# A helical minibinder at the surface of an archease domain

The target was an archease domain-containing protein from the unclassified Parcubacteria group: MKQFELLPHTADIRLKVYGRDLKELFINAVKALAFLLKEEVDQKKTRAAQQTVSATSNDIPNLLVDFLSEILTRSEIHNIVYPEVEDMSIQPLRTTHSAEAILIGYPVEKFDRDVKAVTYHEVDIERNDEGMLETLLVFDI

The starting design was a 67-residue minibinder: DEREEFINALIEELREEKAAVDAKREVVIKFLRENPEKYEEYSEYAREFIKQIQAILEEIYALEELL

Computed backbone of the complex, before any changes:
């Protein structure tokens, strides 16, 4: 196997995402996913598609992953990247948490990367020394 | 090294399992591309396969830490 080149599919991609609060962290995570899928979007003219996305989960880190996974699935189905959040709500309840957003999406002919999954690997939302929430996000490609 | 070879063999089996689940997920994605009005009824199948993939990846990451 030493004569074989490294396959691009064997790497993951890791990003650190920040926010002053949980809502901003989720918004920036949505933008990070969109950036991985398509760095440049032609917003020339007409209004892009709106998409409501929601998720529920038993803790906040898992909610983030599940929320991004719903967006990724819709991007794959519609061939649309969603770099903009029109509205966002996060409702922390006793046993379940929910997130709902209205996203603005733009059709693409092809994505820049084949993102296969958003992983739970090392997702841990903590406040850093500067008072910002942060977490690692690991994507399978 | 015998230990590394063993761990890599386990990882390879998990990657094959992941690929098989991903193929099932792609069937759901293709169906929904052709039948977008059925998203609410069938998207739960995609969600279930995604959860299986995520679980397999956690096992792979845990094994990779042993290398």
């Amino acid at each position: 196997m030493k004569q074989f080149e490294l396959l691009p599919h064997t790497a993951d991609i890791r990003l650190k995402v920040y926010g002053r609060d949980l809502k901003e962290l989720f918004i920036n995570a949505v933008k990070a996913l969109a950036f991985l899928l398509k760095e440049e979007v032609d917003q020339k003219k007409t209004r892009a598609a709106q998409q409501t996305v929601s998720a529920t989960s038993n803790d906040i880190p898992n909610l983030l992953v599940d929320f991004l996974s719903e967006i990724l699935t819709r991007s794959e189905i519609h061939n649309i990247v969603y770099p903009e959040v029109e509205d966002m709500s996060i409702q922390p309840l006793r046993t379940t948490h929910s997130a709902e957003a209205i996203l603005i999406g733009y059709p693409v002919e092809k994505f820049d990367r084949d993102v296969k999954a958003v992983t739970y690997h090392e997702v841990d939302i903590e406040r850093n020394d500067e008072g910002m929430l942060e977490t690692l996000l690991v994507f399978d490609i | 090294d015998e230990r590394e070879e063993f761990i890599n063999a386990l990882i390879e089996e998990l990657r094959e399992e992941k690929a098989a689940v991903d193929a099932k997920r792609e069937v759901v994605i293709k169906f929904l591309r052709e039948n977008p009005e059925k998203y609410e009824e069938y998207s739960e199948y995609a969600r279930e396969f995604i959860k299986q993939i995520q679980a397999i990846l956690e096992e792979i990451y845990a094994l990779e830490e042993l290398l």

The site joined a helical patch of the target, including E70, R74, E76 and I77, to strands and loops carrying D12, K116 through E122, V138 and D140. Both binder helices lay against it. Every structure and every effect on binding described here was computed, not measured. Each mutant was made from the running best and compared with it.

## Both ends of the interface

The first mutant combined L32N and Y61N. Binder L32, on helix 1, had rested against target I77, while Y61, on helix 2, had hydrogen-bonded to target D12 and touched H121. Predicted binding was greatly reduced. N32 still touched I77 and N61 bonded to H121, but the D12 bond disappeared, as did binder E58's hold on H121. Either small amide may have covered the target less well than the side chain it replaced.

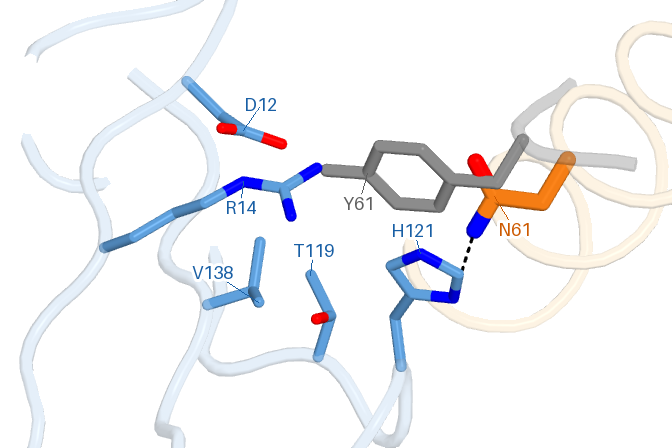
Binder Y61N, with the old side chain gray, the new one orange, and target D12, T119 and H121 blue. Throughout, dashed lines are the polar contacts of just the one model drawn; a bond that most other predictions lack is treated as absent in the text.

Next came R33N with L57F. Binder R33 had bonded to the backbone of target E76 and leaned on I77, and binder L57 had touched target D140. The modelled interaction got stronger, and this mutant became the running best. N33 bonded to the I77 backbone, while F57 spread across target T119, H121, V138 and D140. The compact amide, the broader ring or both could have helped.

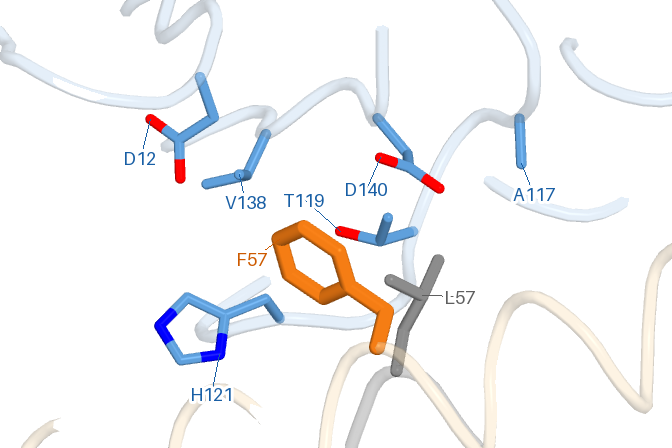
Binder L57F beside target T119, H121, V138 and D140.

## Around the helical patch and across to the strands

E34K reversed the charge of a helix 1 residue with no lasting target contact. Predicted binding was essentially unchanged, and the replacement was not kept. Lysine found no partner either, which probably explains the indifference.

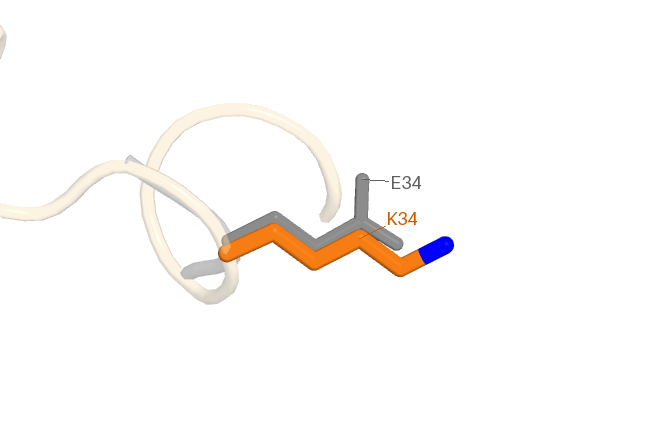
Binder E34K, with no target residue near enough to show.

Y39F removed a hydroxyl from helix 2, where the tyrosine had bonded to target E70 and lain against R74 and I77. The modelled interaction held about level, so Y39 stayed. Phenylalanine preserved the contacts with R74 and I77, suggesting that the hydrogen bond added little.

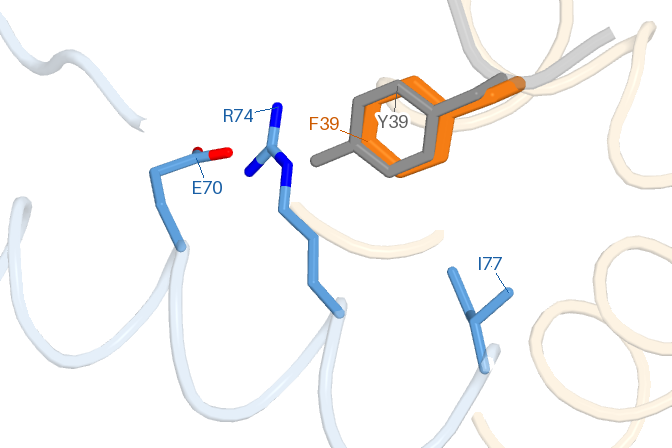
Binder Y39F with target E70, R74 and I77.

R25Y and E58T replaced binder R25, which had formed a salt bridge with target E76, and binder E58, which had bonded to the backbone and side chain of target H121. The pair was predicted to impair binding severely. Y25 hydrogen-bonded to target T73 and E76, but T58 made no stable contact. Losing the charge pair, the reach to H121 or both was the likely cost.

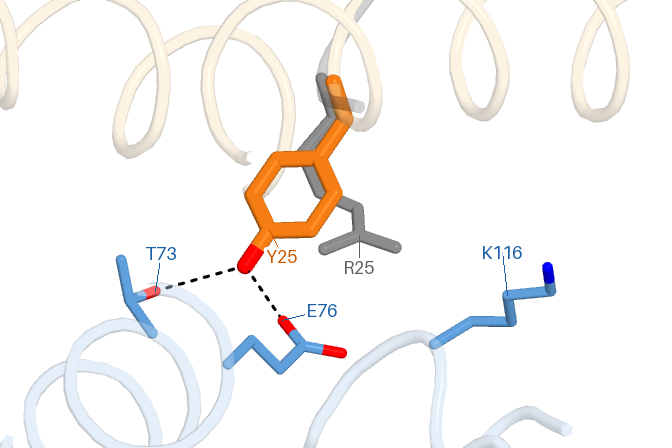
Binder R25Y near target T73, E76 and K116.

Another mutant paired Y39T with F57H, changing the binder rings that met target E70, R74 and I77 and the surface around V138, respectively. Predicted binding was reduced. T39 touched only I77, and H57 kept target T119 and D140 but lost H121 and V138. New polar links from binder E40 and S43 to target R74 apparently could not make up for the thinner packing.

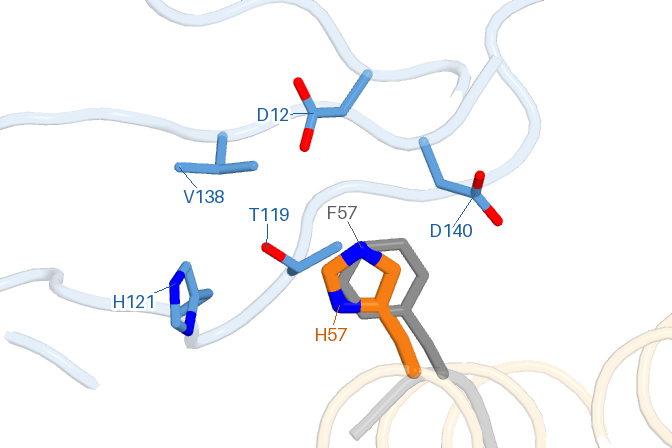
Binder F57H facing target T119, H121, V138 and D140.

Y39M alone put a flexible, nonpolar chain in place of the ring beside target E70, R74 and I77. Predicted binding stayed about the same, and tyrosine was retained. Methionine touched only I77, so an aromatic ring seemed dispensable here.

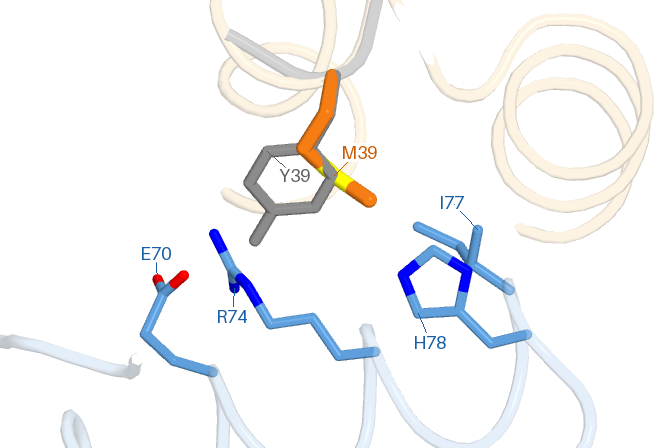
Binder Y39M among target E70, R74, I77 and H78.

D22N, Y39W and F57Y came together. Binder D22, on helix 1, had touched target K116, while Y39 met the helical patch and F57 the strands around V138. The modelled interaction got weaker. Yet N22 kept K116, W39 lay against target T73, R74 and I77, and Y57 added bonds to target D12 and R14. These contacts do not explain the decline, though burying a hydroxyl at position 57 may have carried a cost.

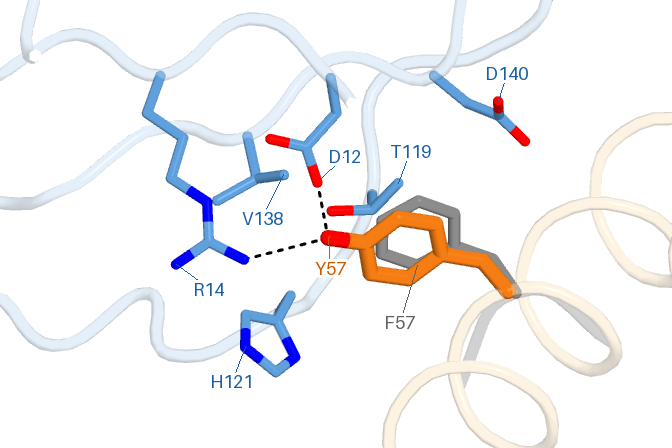
Binder F57Y with target D12, R14, H121 and V138.

L32F, N33G and E58D altered the binder's packing against target I77, its bond to that residue's backbone and its bonds to target H121. Predicted binding fell sharply. F32 and G33 had no persistent partners, the shorter D58 only grazed target Y120, and the binder shifted, taking I29 off target E76 and I77. Added bulk, glycine's flexibility in a helix and lost reach were all plausible causes.

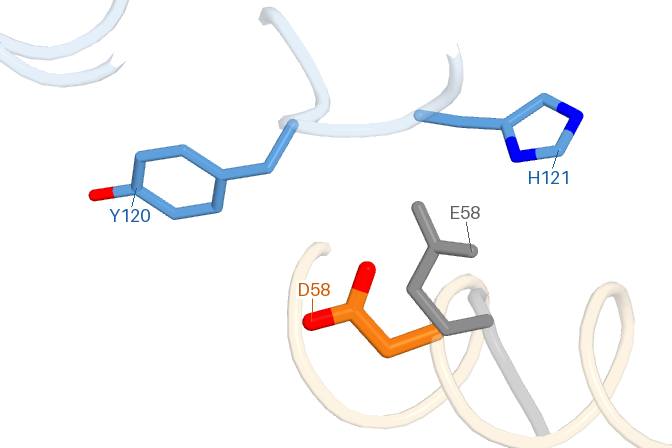
Binder E58D near target Y120 and H121.

## Along helix 1 and the binder's periphery

D22V replaced the binder aspartate beside target K116 with a small nonpolar residue. It was predicted to improve binding and joined R33N and L57F in the running best. V22 still touched K116, while binder R25 gained a bond to target T73 and binder I50 settled against target A117. Valine may have suited the hydrocarbon stem of the lysine, with which the aspartate had formed no salt bridge.

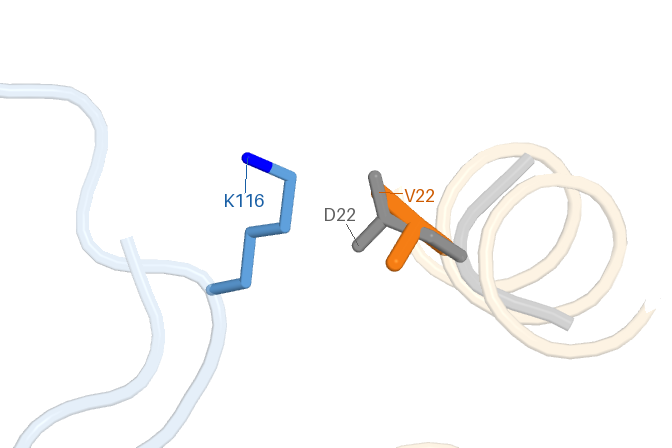
Binder D22V beside target K116.

N33D turned the binder amide that bonded to the backbone of target I77 into an acid. The modelled interaction became much weaker. D33 lost the bond and scarcely reached I77. Asparagine can donate a hydrogen bond to a backbone carbonyl, whereas charged aspartate cannot, a likely reason why so small a replacement mattered.

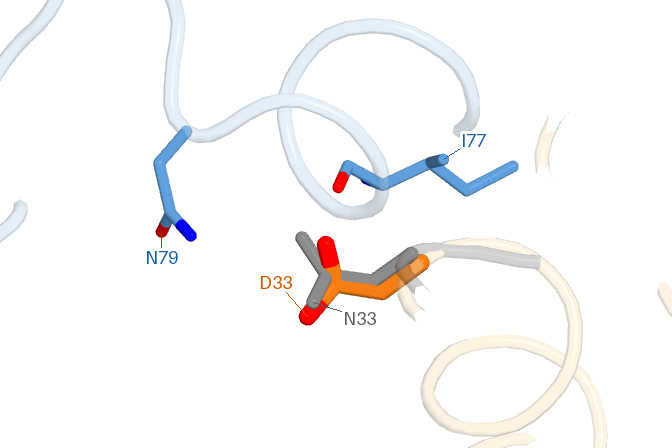
Binder N33D with target I77 and N79.

D1S, at the binder's N terminus, and R15Q, on helix 1, changed residues with no regular target partner. Predicted binding was about the same, and the mutant was set aside. Neither new residue engaged the target, consistent with both lying outside the main interface.

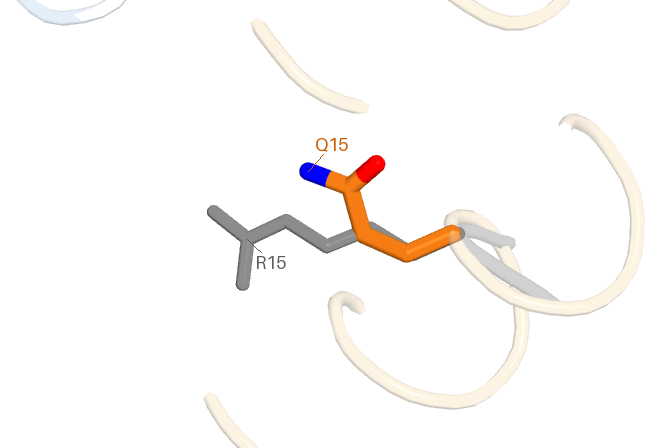
Binder R15Q, with no target residue within drawing range.

E12A and E59Q removed an acid from each binder helix, neither in sustained contact with the target. They left predicted binding roughly unchanged and were not carried forward. The new residues also stayed clear, and binder F57 lost a contact with target D12 at no apparent cost.

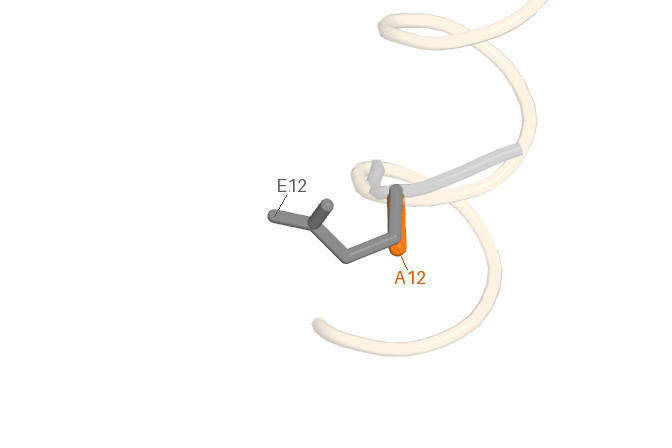
Binder E12A, with no target residue close enough to appear.

## The surface around target A117 and the rim near T10

R25Y returned, now with I50T. Binder R25 had held target T73 and E76, and I50, on helix 2, had rested on target A117. Predicted binding was greatly reduced. The binder could not be placed reliably, so no new contacts could be read. Both mutants containing R25Y fared badly, hinting that the salt bridge mattered, but neither isolated it.

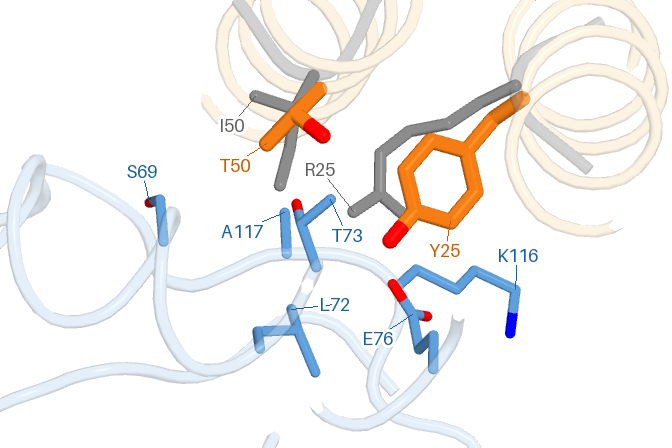
Binder R25Y and I50T, laid onto the earlier design's pose, near target T73, E76 and A117.

R15Q was then combined with I50L and F57L. Binder R15 had lacked a steady partner, I50 had touched target A117, and F57 had covered target D12, T119, H121, V138 and D140. Predicted binding improved, making this the running best. L50 reached target S69 as well as A117, Q15 brushed target T10, and L57 kept only D140. Leucine may have fitted position 50 better, although that replacement was never tried alone. The broad ring at 57 was evidently not essential.

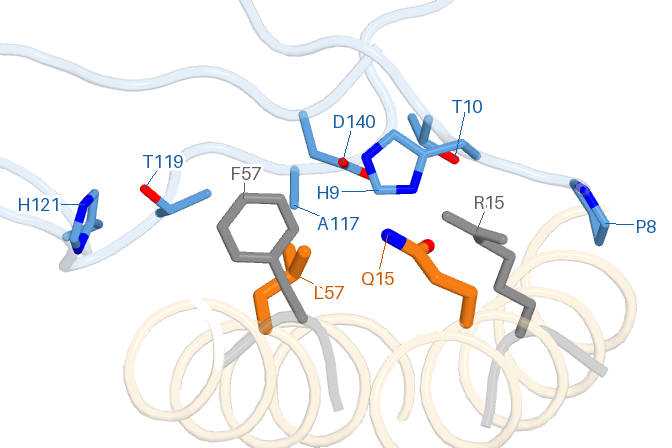
Binder F57L and R15Q with target T10, T119, H121 and D140.

I11H changed a nonpolar helix 1 residue that had no stable target contact. The modelled interaction weakened greatly. H11 gained no partner, but the binder shifted, losing R25's bond to target T73 and I29's contact with target I77. The effect was presumably indirect, perhaps through disturbed packing between the binder's own helices.

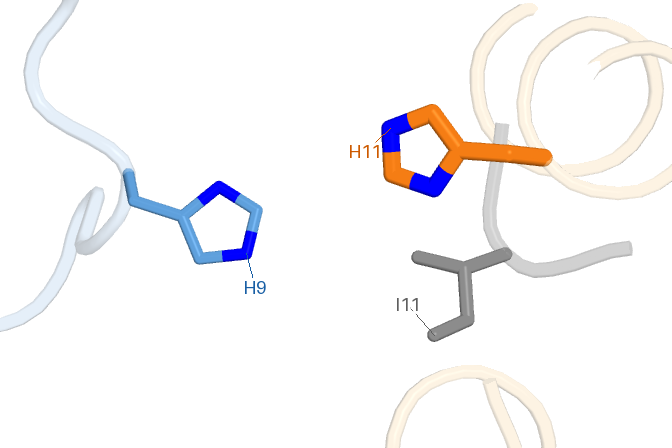
Binder I11H near target H9.

I53L reshaped a helix 2 side chain that had only skimmed target K116 and A117. Predicted binding was effectively unchanged, so I53 remained. Leucine sat more fully against both residues, but the extra contact seemed to add little.

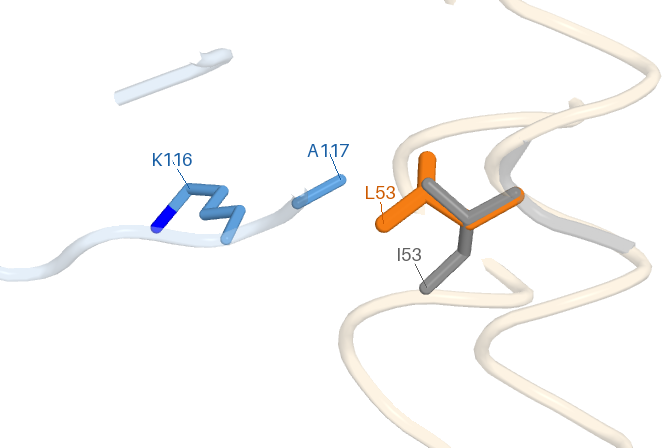
Binder I53L beside target K116 and A117.

## The whole interface

The overall best carried R15Q, D22V, R33N and I50L, with position 57 back at leucine. Its predicted binding was greatly improved over the start, and its interface was modelled with confidence.

Its sequence was: DEREEFINALIEELQEEKAAVVAKREVVIKFLNENPEKYEEYSEYAREFLKQIQAILEEIYALEELL

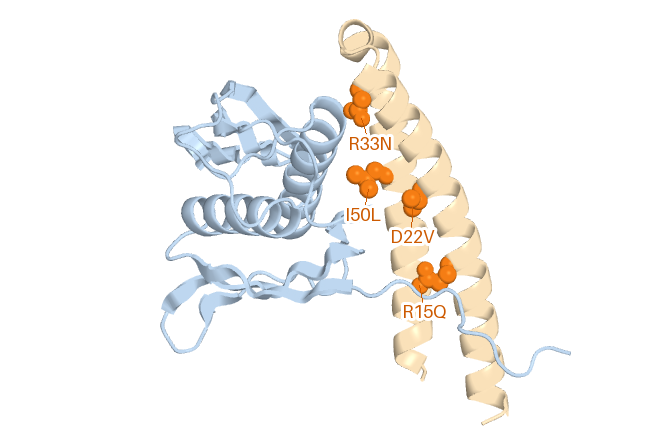
The final complex, with the target pale blue, the binder pale orange and side chains that differ from the start as orange spheres.

At the target's helical patch, the predictions favored a hydrogen-bond donor at binder position 33, with asparagine addressing the backbone of target E76 and I77. The best design also kept nonpolar I29 and L32 against target I77, and R25 paired with target E76. Binder position 39 accepted tyrosine, phenylalanine or methionine.

Toward the strands, the predictions favored valine at binder position 22 against target K116. Evidence from combined replacements also supported leucine at 50 against target S69 and A117, leucine or phenylalanine at 57, and retaining the long E58 and aromatic Y61 near target Y120 and H121.

The clearest replacements to avoid were N33D and I11H, the latter despite making no steady target contact. Mutants with tyrosine at 25, more polar rings at 57 or shorter side chains at 58 also had reduced predicted binding, though each carried other replacements too.